# A Minibinder Against a Relaxase/Mobilization Nuclease Domain

The target is a relaxase/mobilization nuclease domain-containing protein from unclassified Pleurocapsa.

Target sequence: MIGKITTGSCFRGLVDYLLDSNKMPQIVDTNLAGGDRNTMTWELNTCASQRPSTKKPVKHISVGFAPNDGELNSETIEEIAIAIIGELGYDNNQYLVVRHDRVDPKHDRNHEHDHFHILINMINLEGKG

Starting binder sequence: SMKQWEKDYLQARKLLNQGKPEKSADLLDKVYEQVADIDDKEAKELTRELYAEAMDAIIYQDQ

Modelled complex:
């Protein structure tokens, strides 16, 4: 299990990436109320606007699995994602957990891999970063 | 002369070709903001496509 963490300034870009139909996305868990990429992006931007001095409020955690790890069910992925969120101190923050099932042709052509992603708004619901 | 989003888009592609996908994605965040309010579907699509290429490179390539 290999993780990558990045930060950014644009929720639209990451939401579009995570929910791209070519990635076969499945939403595993979220506390966003919106049901599509436009309403989710609006919620995230609205919350982040409470603290405009934070220029990079987007946190992206990407977790990849080895071939046998790709048999993990969504309940296990949810448990791992929630544990990561709590460990990083984002218990009162907006988040979106998405699983991608499609094998990327540029990676591990001999094995099928699952990746899951955690989007976190680093500005919490009280407007604190 | 070129528009600012076109200059930043081309620089983001150059960064990606140089193997600097995190810097490319950071610049593309700004391109996303620049194209959000213009009436140019191609600009928005080019930005989305290059952002996805950069993000794939961060996640999947030579890590």
């Amino acid at each position: 299990m290999i993780g990558k963490i990045t930060t950014g300034s644009c929720f639209r870009g990451l939401v579009d990436y995570l929910l791209d139909s070519n990635k076969m996305p499945q939403i595993v868990d979220t506390n966003l109320a919106g049901g599509d990429r436009n309403t989710m992006t609006w919620e995230l931007n609205t919350c982040a606007s409470q603290r405009p001095s934070t220029k990079k409020p987007v946190k992206h955690i990407s977790v990849g699995f080895a071939p046998n790890d790709g048999e993990l069910n969504s309940e296990t992925i949810e448990e791992i994602a929630i544990a990561i969120i709590g460990e990083l101190g984002y218990d009162n923050n907006q988040y979106l957990v998405v699983r991608h099932d499609r094998v990327d042709p540029k990676h591990d052509r001999n094995h099928e891999h699952d990746h899951f992603h955690i989007l976190i708004n680093m500005i919490n619901l009280e407007g604190k970063g | 002369s070129m528009k600012q989003w076109e200059k930043d888009y081309l620089q983001a592609r150059k960064l990606l070709n140089q193997g600097k996908p995190e810097k490319s994605a950071d610049l593309l965040d700004k391109v996303y903001e620049q194209v959000a309010d213009i009436d140019d579907k191609e600009a928005k699509e080019l930005t989305r496509e290059l952002y996805a290429e950069a993000m794939d490179a961060i996640i999947y390539q030579d890590q």

Every structure here, and every effect on binding, comes from a structure prediction model; none has been measured in a laboratory.

## 1. p.Ala52Trp

Q: Position 52 lies on the binder's helix 3. Does p.Ala52Trp make the binder–target association less stable?

A: No, predicted stability is about the same, so the starting design remains the current lead. Ala52 rests against the target's Tyr17. Trp52 keeps that contact and reaches Asp20, Asn22, Lys23, Lys106 and His107, with a hydrogen bond to His107. Meanwhile, the binder's Asp56 loses its packing against Tyr17, which may offset part of the gain.

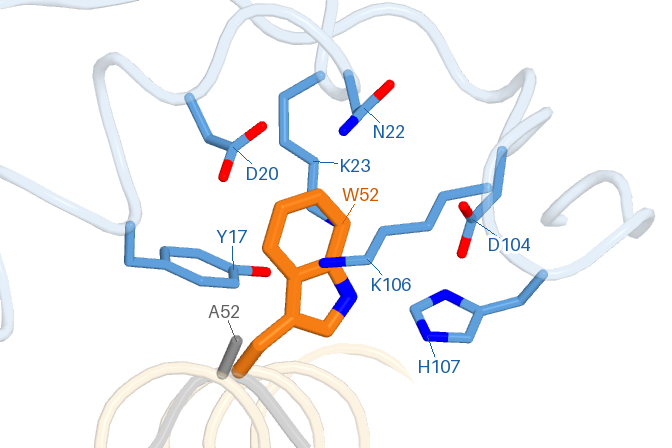
Close-up of p.Ala52Trp, old side chain gray, new one orange and target residues blue, including Tyr17, Lys23 and His107. Only one of the repeated predictions is pictured each time, with dashes for its possible hydrogen bonds; some don't hold up in repeat predictions, and the text doesn't count them.

## 2. p.Tyr32Ser

Q: Position 32 is on helix 2. What is the net effect on binding when the current lead is altered to give the p.Tyr32Ser variant?

A: A net loss in predicted binding; the edit is dropped. Tyr32 lies against the target's Cys10, Arg12 and Gly13 and hydrogen-bonds to Asp16. Ser32 keeps only a faint touch on Cys10 and Gly13. The likely reason is size: serine is too small to replace the ring's contacts.

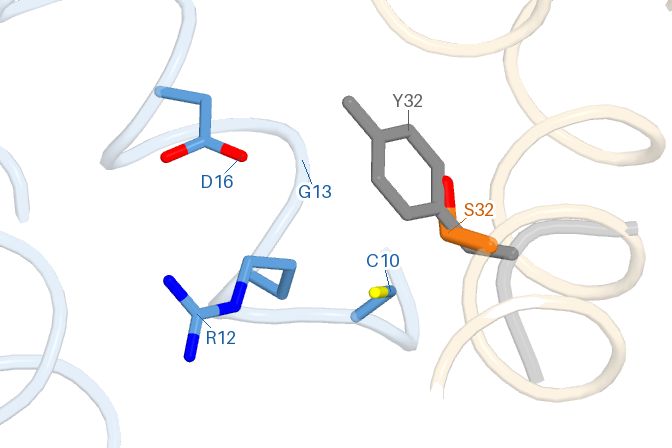
Close-up of p.Tyr32Ser with the target's Cys10, Arg12, Gly13 and Asp16.

## 3. p.Gln63Asn

Q: Position 63 is the binder's last residue, in a loop. Is this binder improved by p.Gln63Asn?

A: It appears not; nothing changes in the prediction, and the current lead stands. Neither Gln63 nor Asn63 holds a lasting contact with the target in this background. The edit also swaps one polar amide for a slightly shorter one, so a flat result is unsurprising.

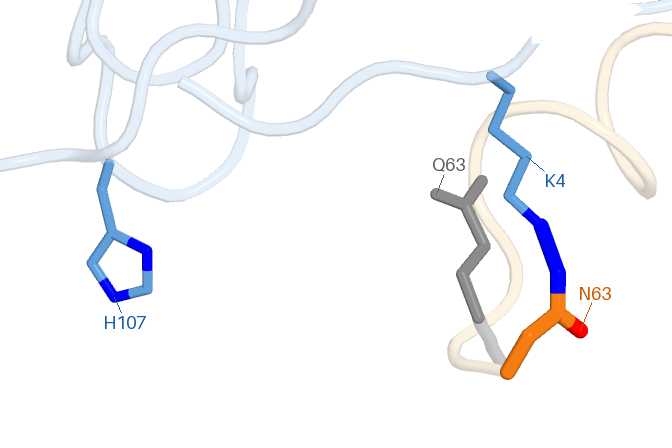
Close-up of p.Gln63Asn with the target's Lys4 and His107.

## 4. p.Ile59Val

Q: Position 59 is on helix 3. I only have budget for variants that improve binding. Does p.Ile59Val qualify?

A: It qualifies; predicted binding goes up, and this mutant becomes the current lead. Ile59 sits against the target's Tyr17, His60 and Ser62. Val59 keeps Ser62 but trades the other two for His115 and His117. Perhaps the slightly smaller side chain fits better beside these strand residues, though the contacts alone don't prove it.

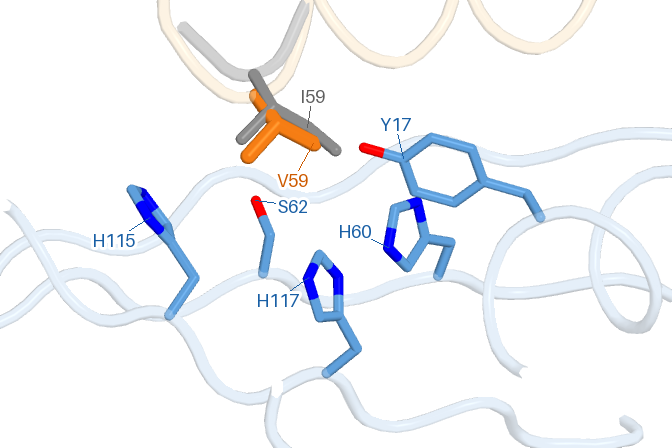
Close-up of p.Ile59Val with the target's Tyr17, His60, Ser62, His115 and His117.

## 5. p.Tyr60Phe

Q: Next door on helix 3 is Tyr60. Comment on whether p.Tyr60Phe favours or disfavours binding to the target.

A: It does neither, by prediction, and the current lead is unchanged. Tyr60 lies against the target's His115; Phe60 keeps that contact and adds His111. The edit removes only a hydroxyl, which makes no recorded hydrogen bond to the target, so the aromatic ring probably does most of the work here.

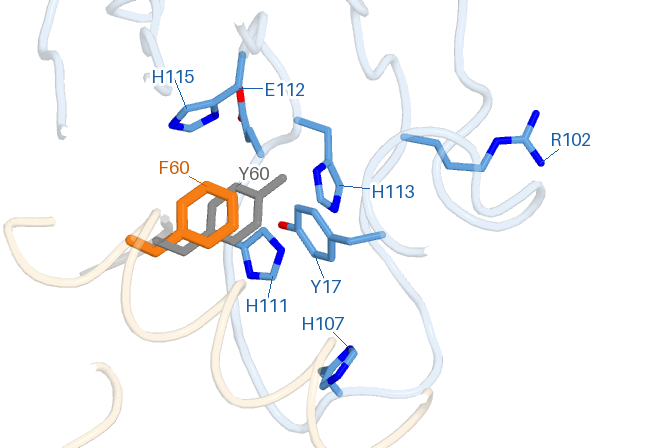
Close-up of p.Tyr60Phe with target residues including His111, His113 and His115.

## 6. p.Tyr60Asn

Q: Now the same position loses its ring. Does p.Tyr60Asn make the binder–target association less stable?

A: Yes, the association is predicted to become less stable, and the edit is not kept. Where Tyr60 rests on the target's His115, Asn60 has no lasting contact at all. Set beside the phenylalanine mutant, this suggests that position 60 needs a bulky ring, which a small polar amide can't replace.

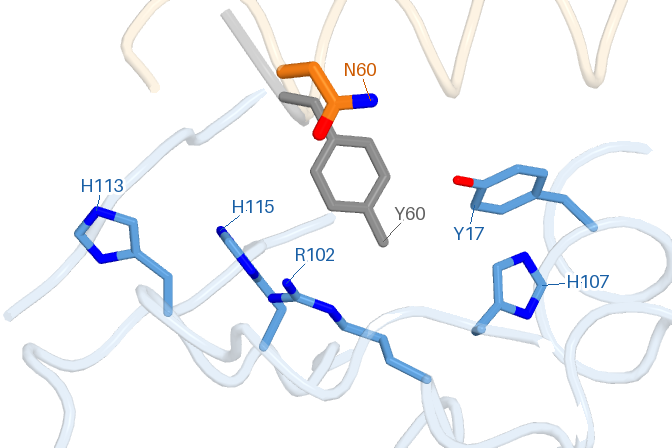
Close-up of p.Tyr60Asn with target residues including Tyr17, His113 and His115.

## 7. p.Tyr32Gln with p.Asp56Asn

Q: Two edits arrive together, on helices 2 and 3. What is the net effect on binding when the current lead is altered to give the p.Tyr32Gln, p.Asp56Asn variant?

A: A net loss in predicted binding, so the current lead stays. Gln32 keeps contact with the target's Cys10 but loses Arg12, Gly13 and the hydrogen bond to Asp16. Asn56 still hydrogen-bonds to Tyr17 and Lys23, yet, being neutral, it can't form Asp56's salt bridge with Lys23. Either change could contribute; this mutant doesn't separate them.

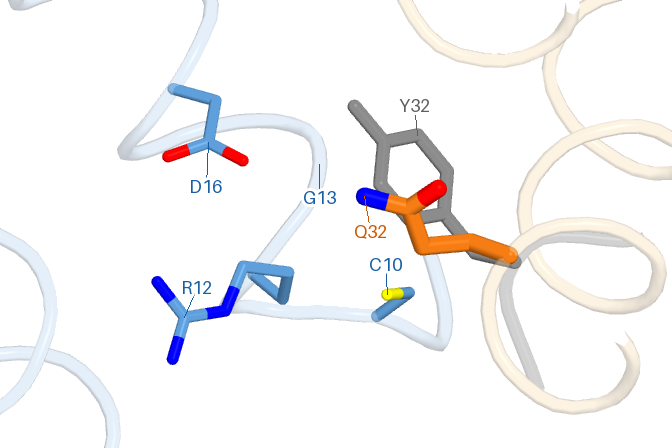
Close-up of p.Tyr32Gln with the target's Cys10, Arg12, Gly13 and Asp16.

## 8. p.Glu33Leu with p.Gln63Val

Q: One edit is on helix 2, the other at the chain's end. Is this binder improved by p.Glu33Leu and p.Gln63Val?

A: It appears not; nothing changes in the prediction, and the current lead stays. Glu33 only grazes the target's Ser9, and Leu33 loses even that. Position 63 lacks a lasting contact before and after. With so little at stake at either site, a flat result is plausible.

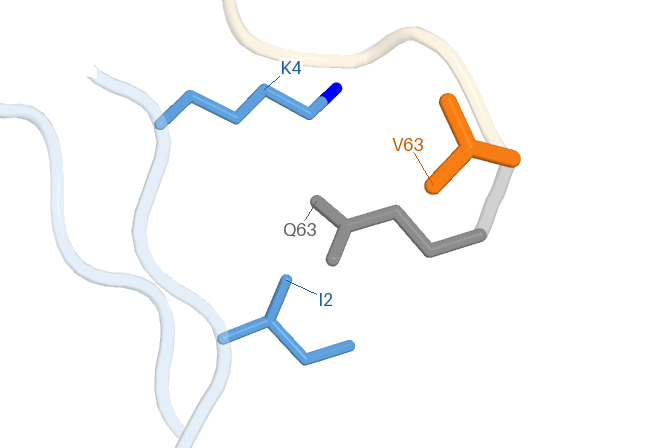
Close-up of p.Gln63Val with the target's Ile2 and Lys4.

## 9. p.Ile58Glu with p.Val59Ile

Q: These neighbours are on helix 3, and the second edit restores the starting residue. I only have budget for variants that improve binding. Does the pair p.Ile58Glu, p.Val59Ile qualify?

A: It doesn't; predicted binding goes down by a large margin, and the current lead holds. Ile59 regains the target's Tyr17 and His60 and keeps Ser62 and His115, but loses His117. Glu58 gains contact with Lys4, including a hydrogen bond from its backbone. The contacts don't explain so large a fall, nor how the two edits share it.

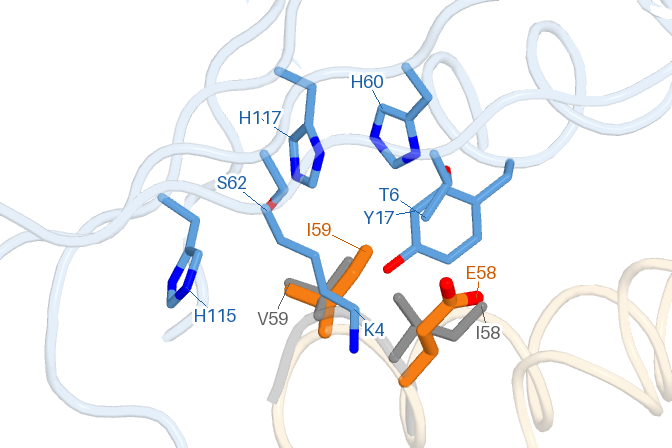
Close-up of p.Val59Ile and p.Ile58Glu with target residues including Lys4, Tyr17, His60 and His117.

## 10. p.Ala52Ser

Q: Position 52 returns, this time with a small polar residue. Comment on whether p.Ala52Ser favours or disfavours binding to the target.

A: It does neither, by prediction, and the current lead stays. Ala52's contact with the target's Tyr17 gives way to light touches on Tyr17, Asp20 and Lys23. Serine is close to alanine in size, and the much larger tryptophan was also neutral here, so this position seems tolerant.

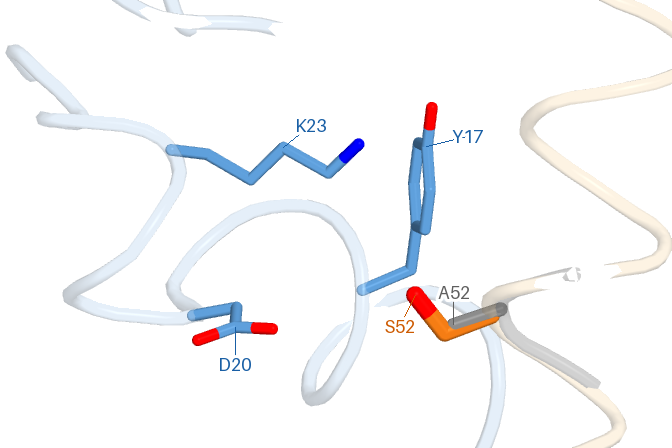
Close-up of p.Ala52Ser with the target's Tyr17, Asp20 and Lys23.

## 11. p.Asn17Asp with p.Ala25Val

Q: These edits fall on helices 1 and 2. Does the pair p.Asn17Asp, p.Ala25Val make the binder–target association less stable?

A: No, the association is predicted to become more stable, and this mutant becomes the current lead. Neither position has a lasting contact with the target, before or after. Elsewhere, the binder's Gln63 gains a hydrogen bond to the target's His113. That may help, but the contacts don't show how the edits bring it about, or which one matters.

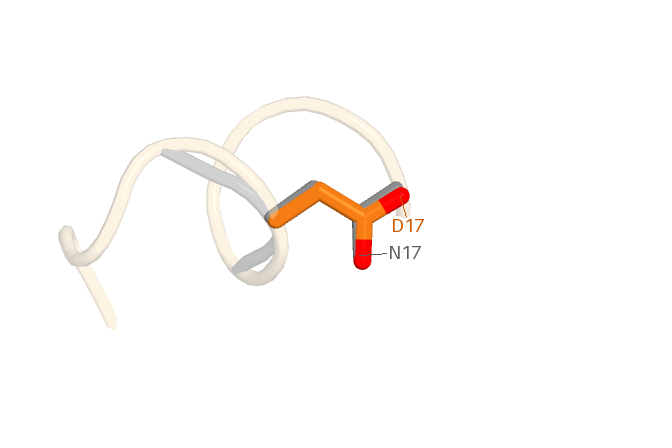
Close-up of p.Asn17Asp, with no target residue close enough to be drawn.

## 12. p.Asp56Met

Q: Asp56, on helix 3, now changes alone. What is the net effect on binding when the current lead is altered to give the p.Asp56Met variant?

A: A net loss in predicted binding; the edit is not carried forward. Asp56 hydrogen-bonds to the target's Tyr17 and forms a salt bridge with Lys23. Met56 still lies against both residues, but it has no charge to pair with the lysine. Losing that polar pairing is the likely cost.

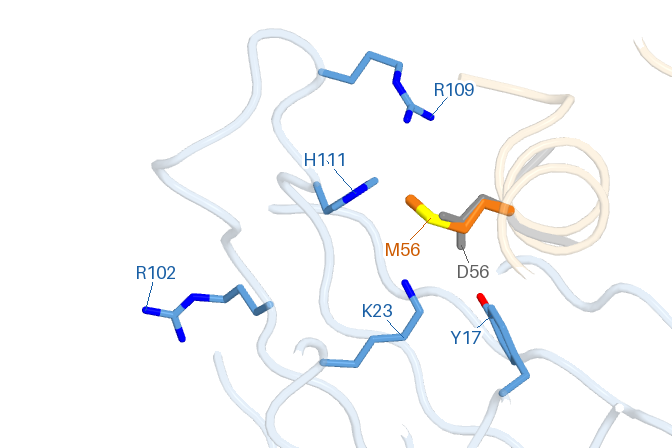
Close-up of p.Asp56Met with target residues including Tyr17, Lys23 and Arg102.

## 13. p.Asp29Asn

Q: Position 29 is on helix 2. Is this binder improved by p.Asp29Asn?

A: It appears not; predicted binding worsens, and the current lead stays. Asp29 hydrogen-bonds to the target's Ser9, both to its backbone and to its side chain, and touches Cys10. Asn29 keeps only Cys10. The two side chains are similar in size, so the loss probably reflects the missing charge and hydrogen bonds rather than bulk.

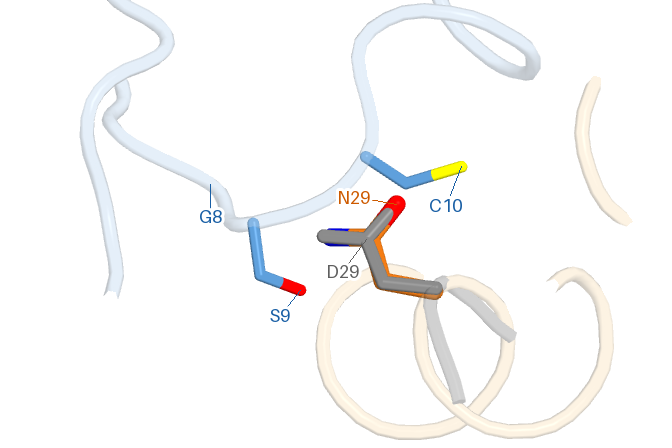
Close-up of p.Asp29Asn with the target's Gly8, Ser9 and Cys10.

## 14. p.Val59Ala with p.Tyr60Leu

Q: Two neighbours on helix 3 change at once. I only have budget for variants that improve binding. Does the pair p.Val59Ala, p.Tyr60Leu qualify?

A: It doesn't; predicted binding goes down, and the current lead stays. Ala59 merely brushes the target's Ser62 and His115, and Leu60 merely brushes His115. On the binder, Glu22 gains a salt bridge with the target's Lys4 while Asp62 loses one, and Gln63 loses its bond to His113. Reduced side-chain bulk probably contributes, but the edits' shares are unknown.

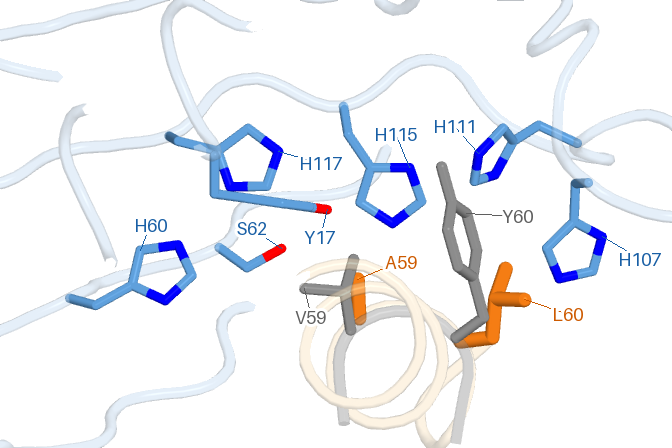
Close-up of p.Val59Ala and p.Tyr60Leu with target residues including Ser62, His115 and His117.

## 15. p.Asp62Asn

Q: Position 62 is in the binder's final loop. Comment on whether p.Asp62Asn favours or disfavours binding to the target.

A: It does neither, by prediction, and the current lead is unchanged. Asp62 forms a salt bridge with the target's Lys4; neutral Asn62 can't, and only skims Ile2. The binder's Gln63 gains a hydrogen bond to His115, which may compensate.

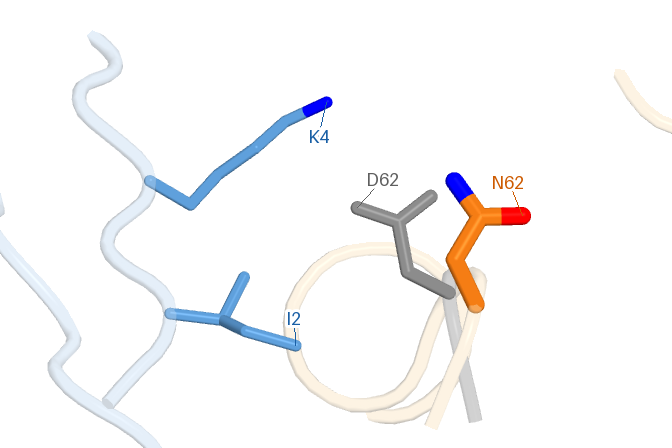
Close-up of p.Asp62Asn with the target's Ile2 and Lys4.

## 16. p.Glu33Asp

Q: Helix 2 again: the charge stays, but the side chain shortens. Does p.Glu33Asp make the binder–target association less stable?

A: No, predicted stability is about the same, and the current lead stays. Glu33 has only a marginal touch on the target's Ser9 and Cys10, and the shorter Asp33 has no lasting contact. There is little here to lose, which also fits the earlier leucine mutant.

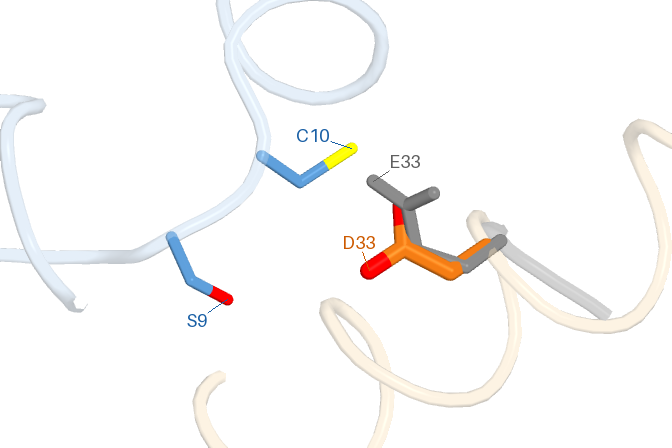
Close-up of p.Glu33Asp with the target's Ser9 and Cys10.

## 17. p.Asp29Gly with p.Tyr32His

Q: Both edits are on helix 2. What is the net effect on binding when the current lead is altered to give the p.Asp29Gly, p.Tyr32His variant?

A: A net loss in predicted binding, so the current lead stays. Gly29, with no side chain to offer, loses both hydrogen bonds to the target's Ser9. His32 keeps Cys10, Arg12 and Gly13 but not the hydrogen bond to Asp16. The missing polar contacts probably matter, though the pair can't be separated.

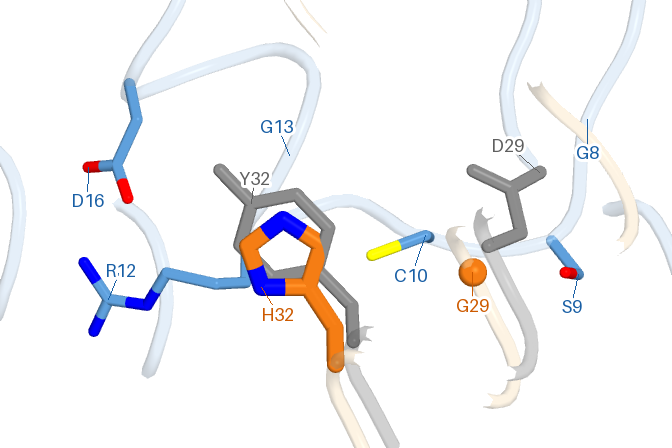
Close-up of p.Tyr32His and p.Asp29Gly with target residues including Ser9, Cys10, Arg12 and Asp16.

## 18. p.Asp56Leu with p.Gln63Asn

Q: One edit is on helix 3, the other at the end of the chain. Is this binder improved by p.Asp56Leu and p.Gln63Asn?

A: It appears not; predicted binding worsens by a large margin, and the current lead stays. Leu56 still touches the target's Tyr17, but the hydrogen bond and the Lys23 salt bridge are gone. Asn63 gives up His113 for a hydrogen bond to Lys4, and Asp62 loses its own salt bridge there. Losing Asp56's charge is a likely contributor, as with methionine; Asn63's share is unknown.

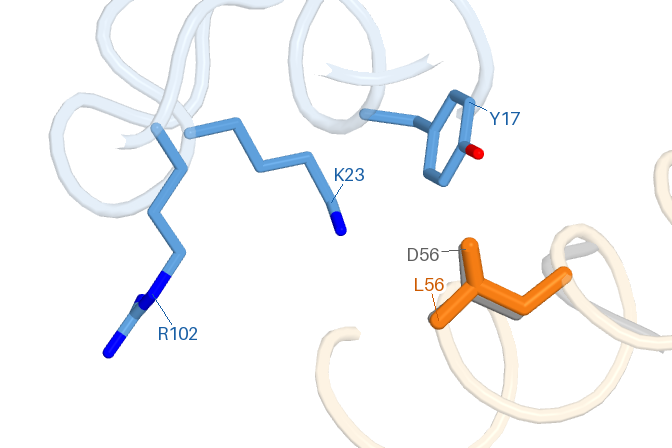
Close-up of p.Asp56Leu with the target's Tyr17, Lys23 and Arg102.

## 19. p.Asp29Tyr with p.Gln63Leu

Q: Position 29 now takes a large ring, and position 63 a greasy side chain. I only have budget for variants that improve binding. Does the pair p.Asp29Tyr, p.Gln63Leu qualify?

A: It doesn't; predicted binding goes down by a large margin, and the current lead stands. Tyr29 touches the target's Gly8, Ser9 and Cys10 but makes neither of Asp29's hydrogen bonds. Leu63 touches His113 and His115 without Gln63's hydrogen bond, and the binder's Tyr32 loses its bond to Asp16. Extra contact apparently doesn't repay the lost polar bonds, though the edits' shares are unresolved.

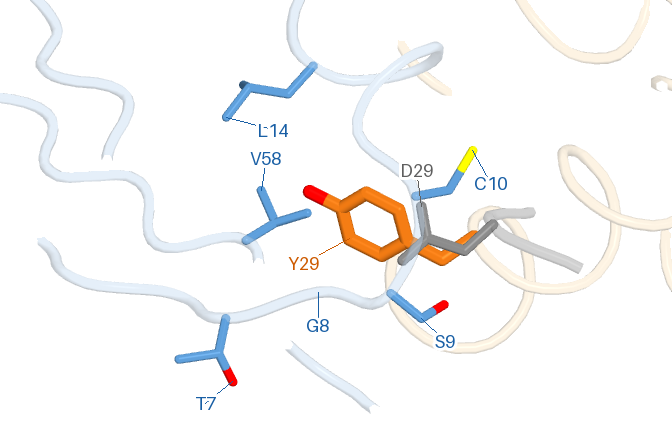
Close-up of p.Asp29Tyr with target residues including Gly8, Ser9, Cys10 and Leu14.

## The final design

The overall best is the mutant from heading 11, which carries p.Asn17Asp, p.Ala25Val and the earlier p.Ile59Val. It is predicted to bind far better than the starting design, and its modelled interface is confident.

Final binder sequence: SMKQWEKDYLQARKLLDQGKPEKSVDLLDKVYEQVADIDDKEAKELTRELYAEAMDAIVYQDQ

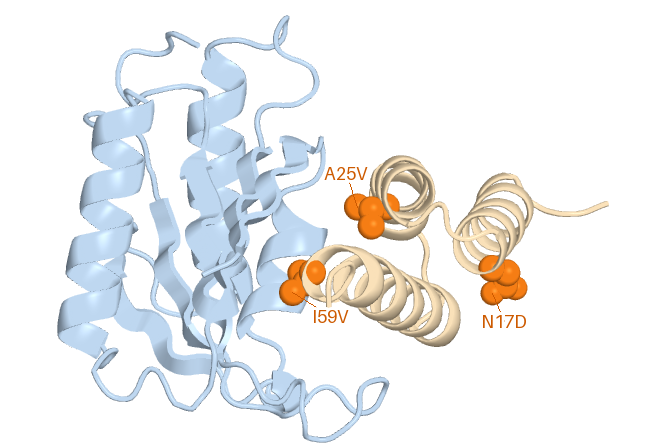
The whole final complex, target pale blue and binder pale orange, with the side chains that differ from the start as orange spheres.

## What this target wants from a binder

The predictions favor an acidic residue at position 29, facing the target's Ser9, and another at position 56, facing Tyr17 and Lys23. Swapping either aspartate for a neutral residue is predicted to cost binding, even when the replacement is similar in size or makes new contacts.

They also favor tyrosine at position 32, against Cys10, Arg12, Gly13 and Asp16, and an aromatic ring at position 60, against His115. Phenylalanine serves at 60; asparagine doesn't. At position 59, valine is favored over isoleucine in the one clean comparison. Going down to alanine looks unwise, but that was seen only alongside a change at 60.

Positions 33 and 52 tolerate quite different side chains, and 62 accepts asparagine. Position 63 mattered little early on. Once Gln63 bonds to His113, keeping it seems prudent, though its later replacements always came with a second edit. The gain from positions 17 and 25 remains shared and unexplained.

So the predictions favor keeping the aspartates and rings that meet the target, and avoiding neutral swaps at 29 and 56 or small polar ones at 32 and 60.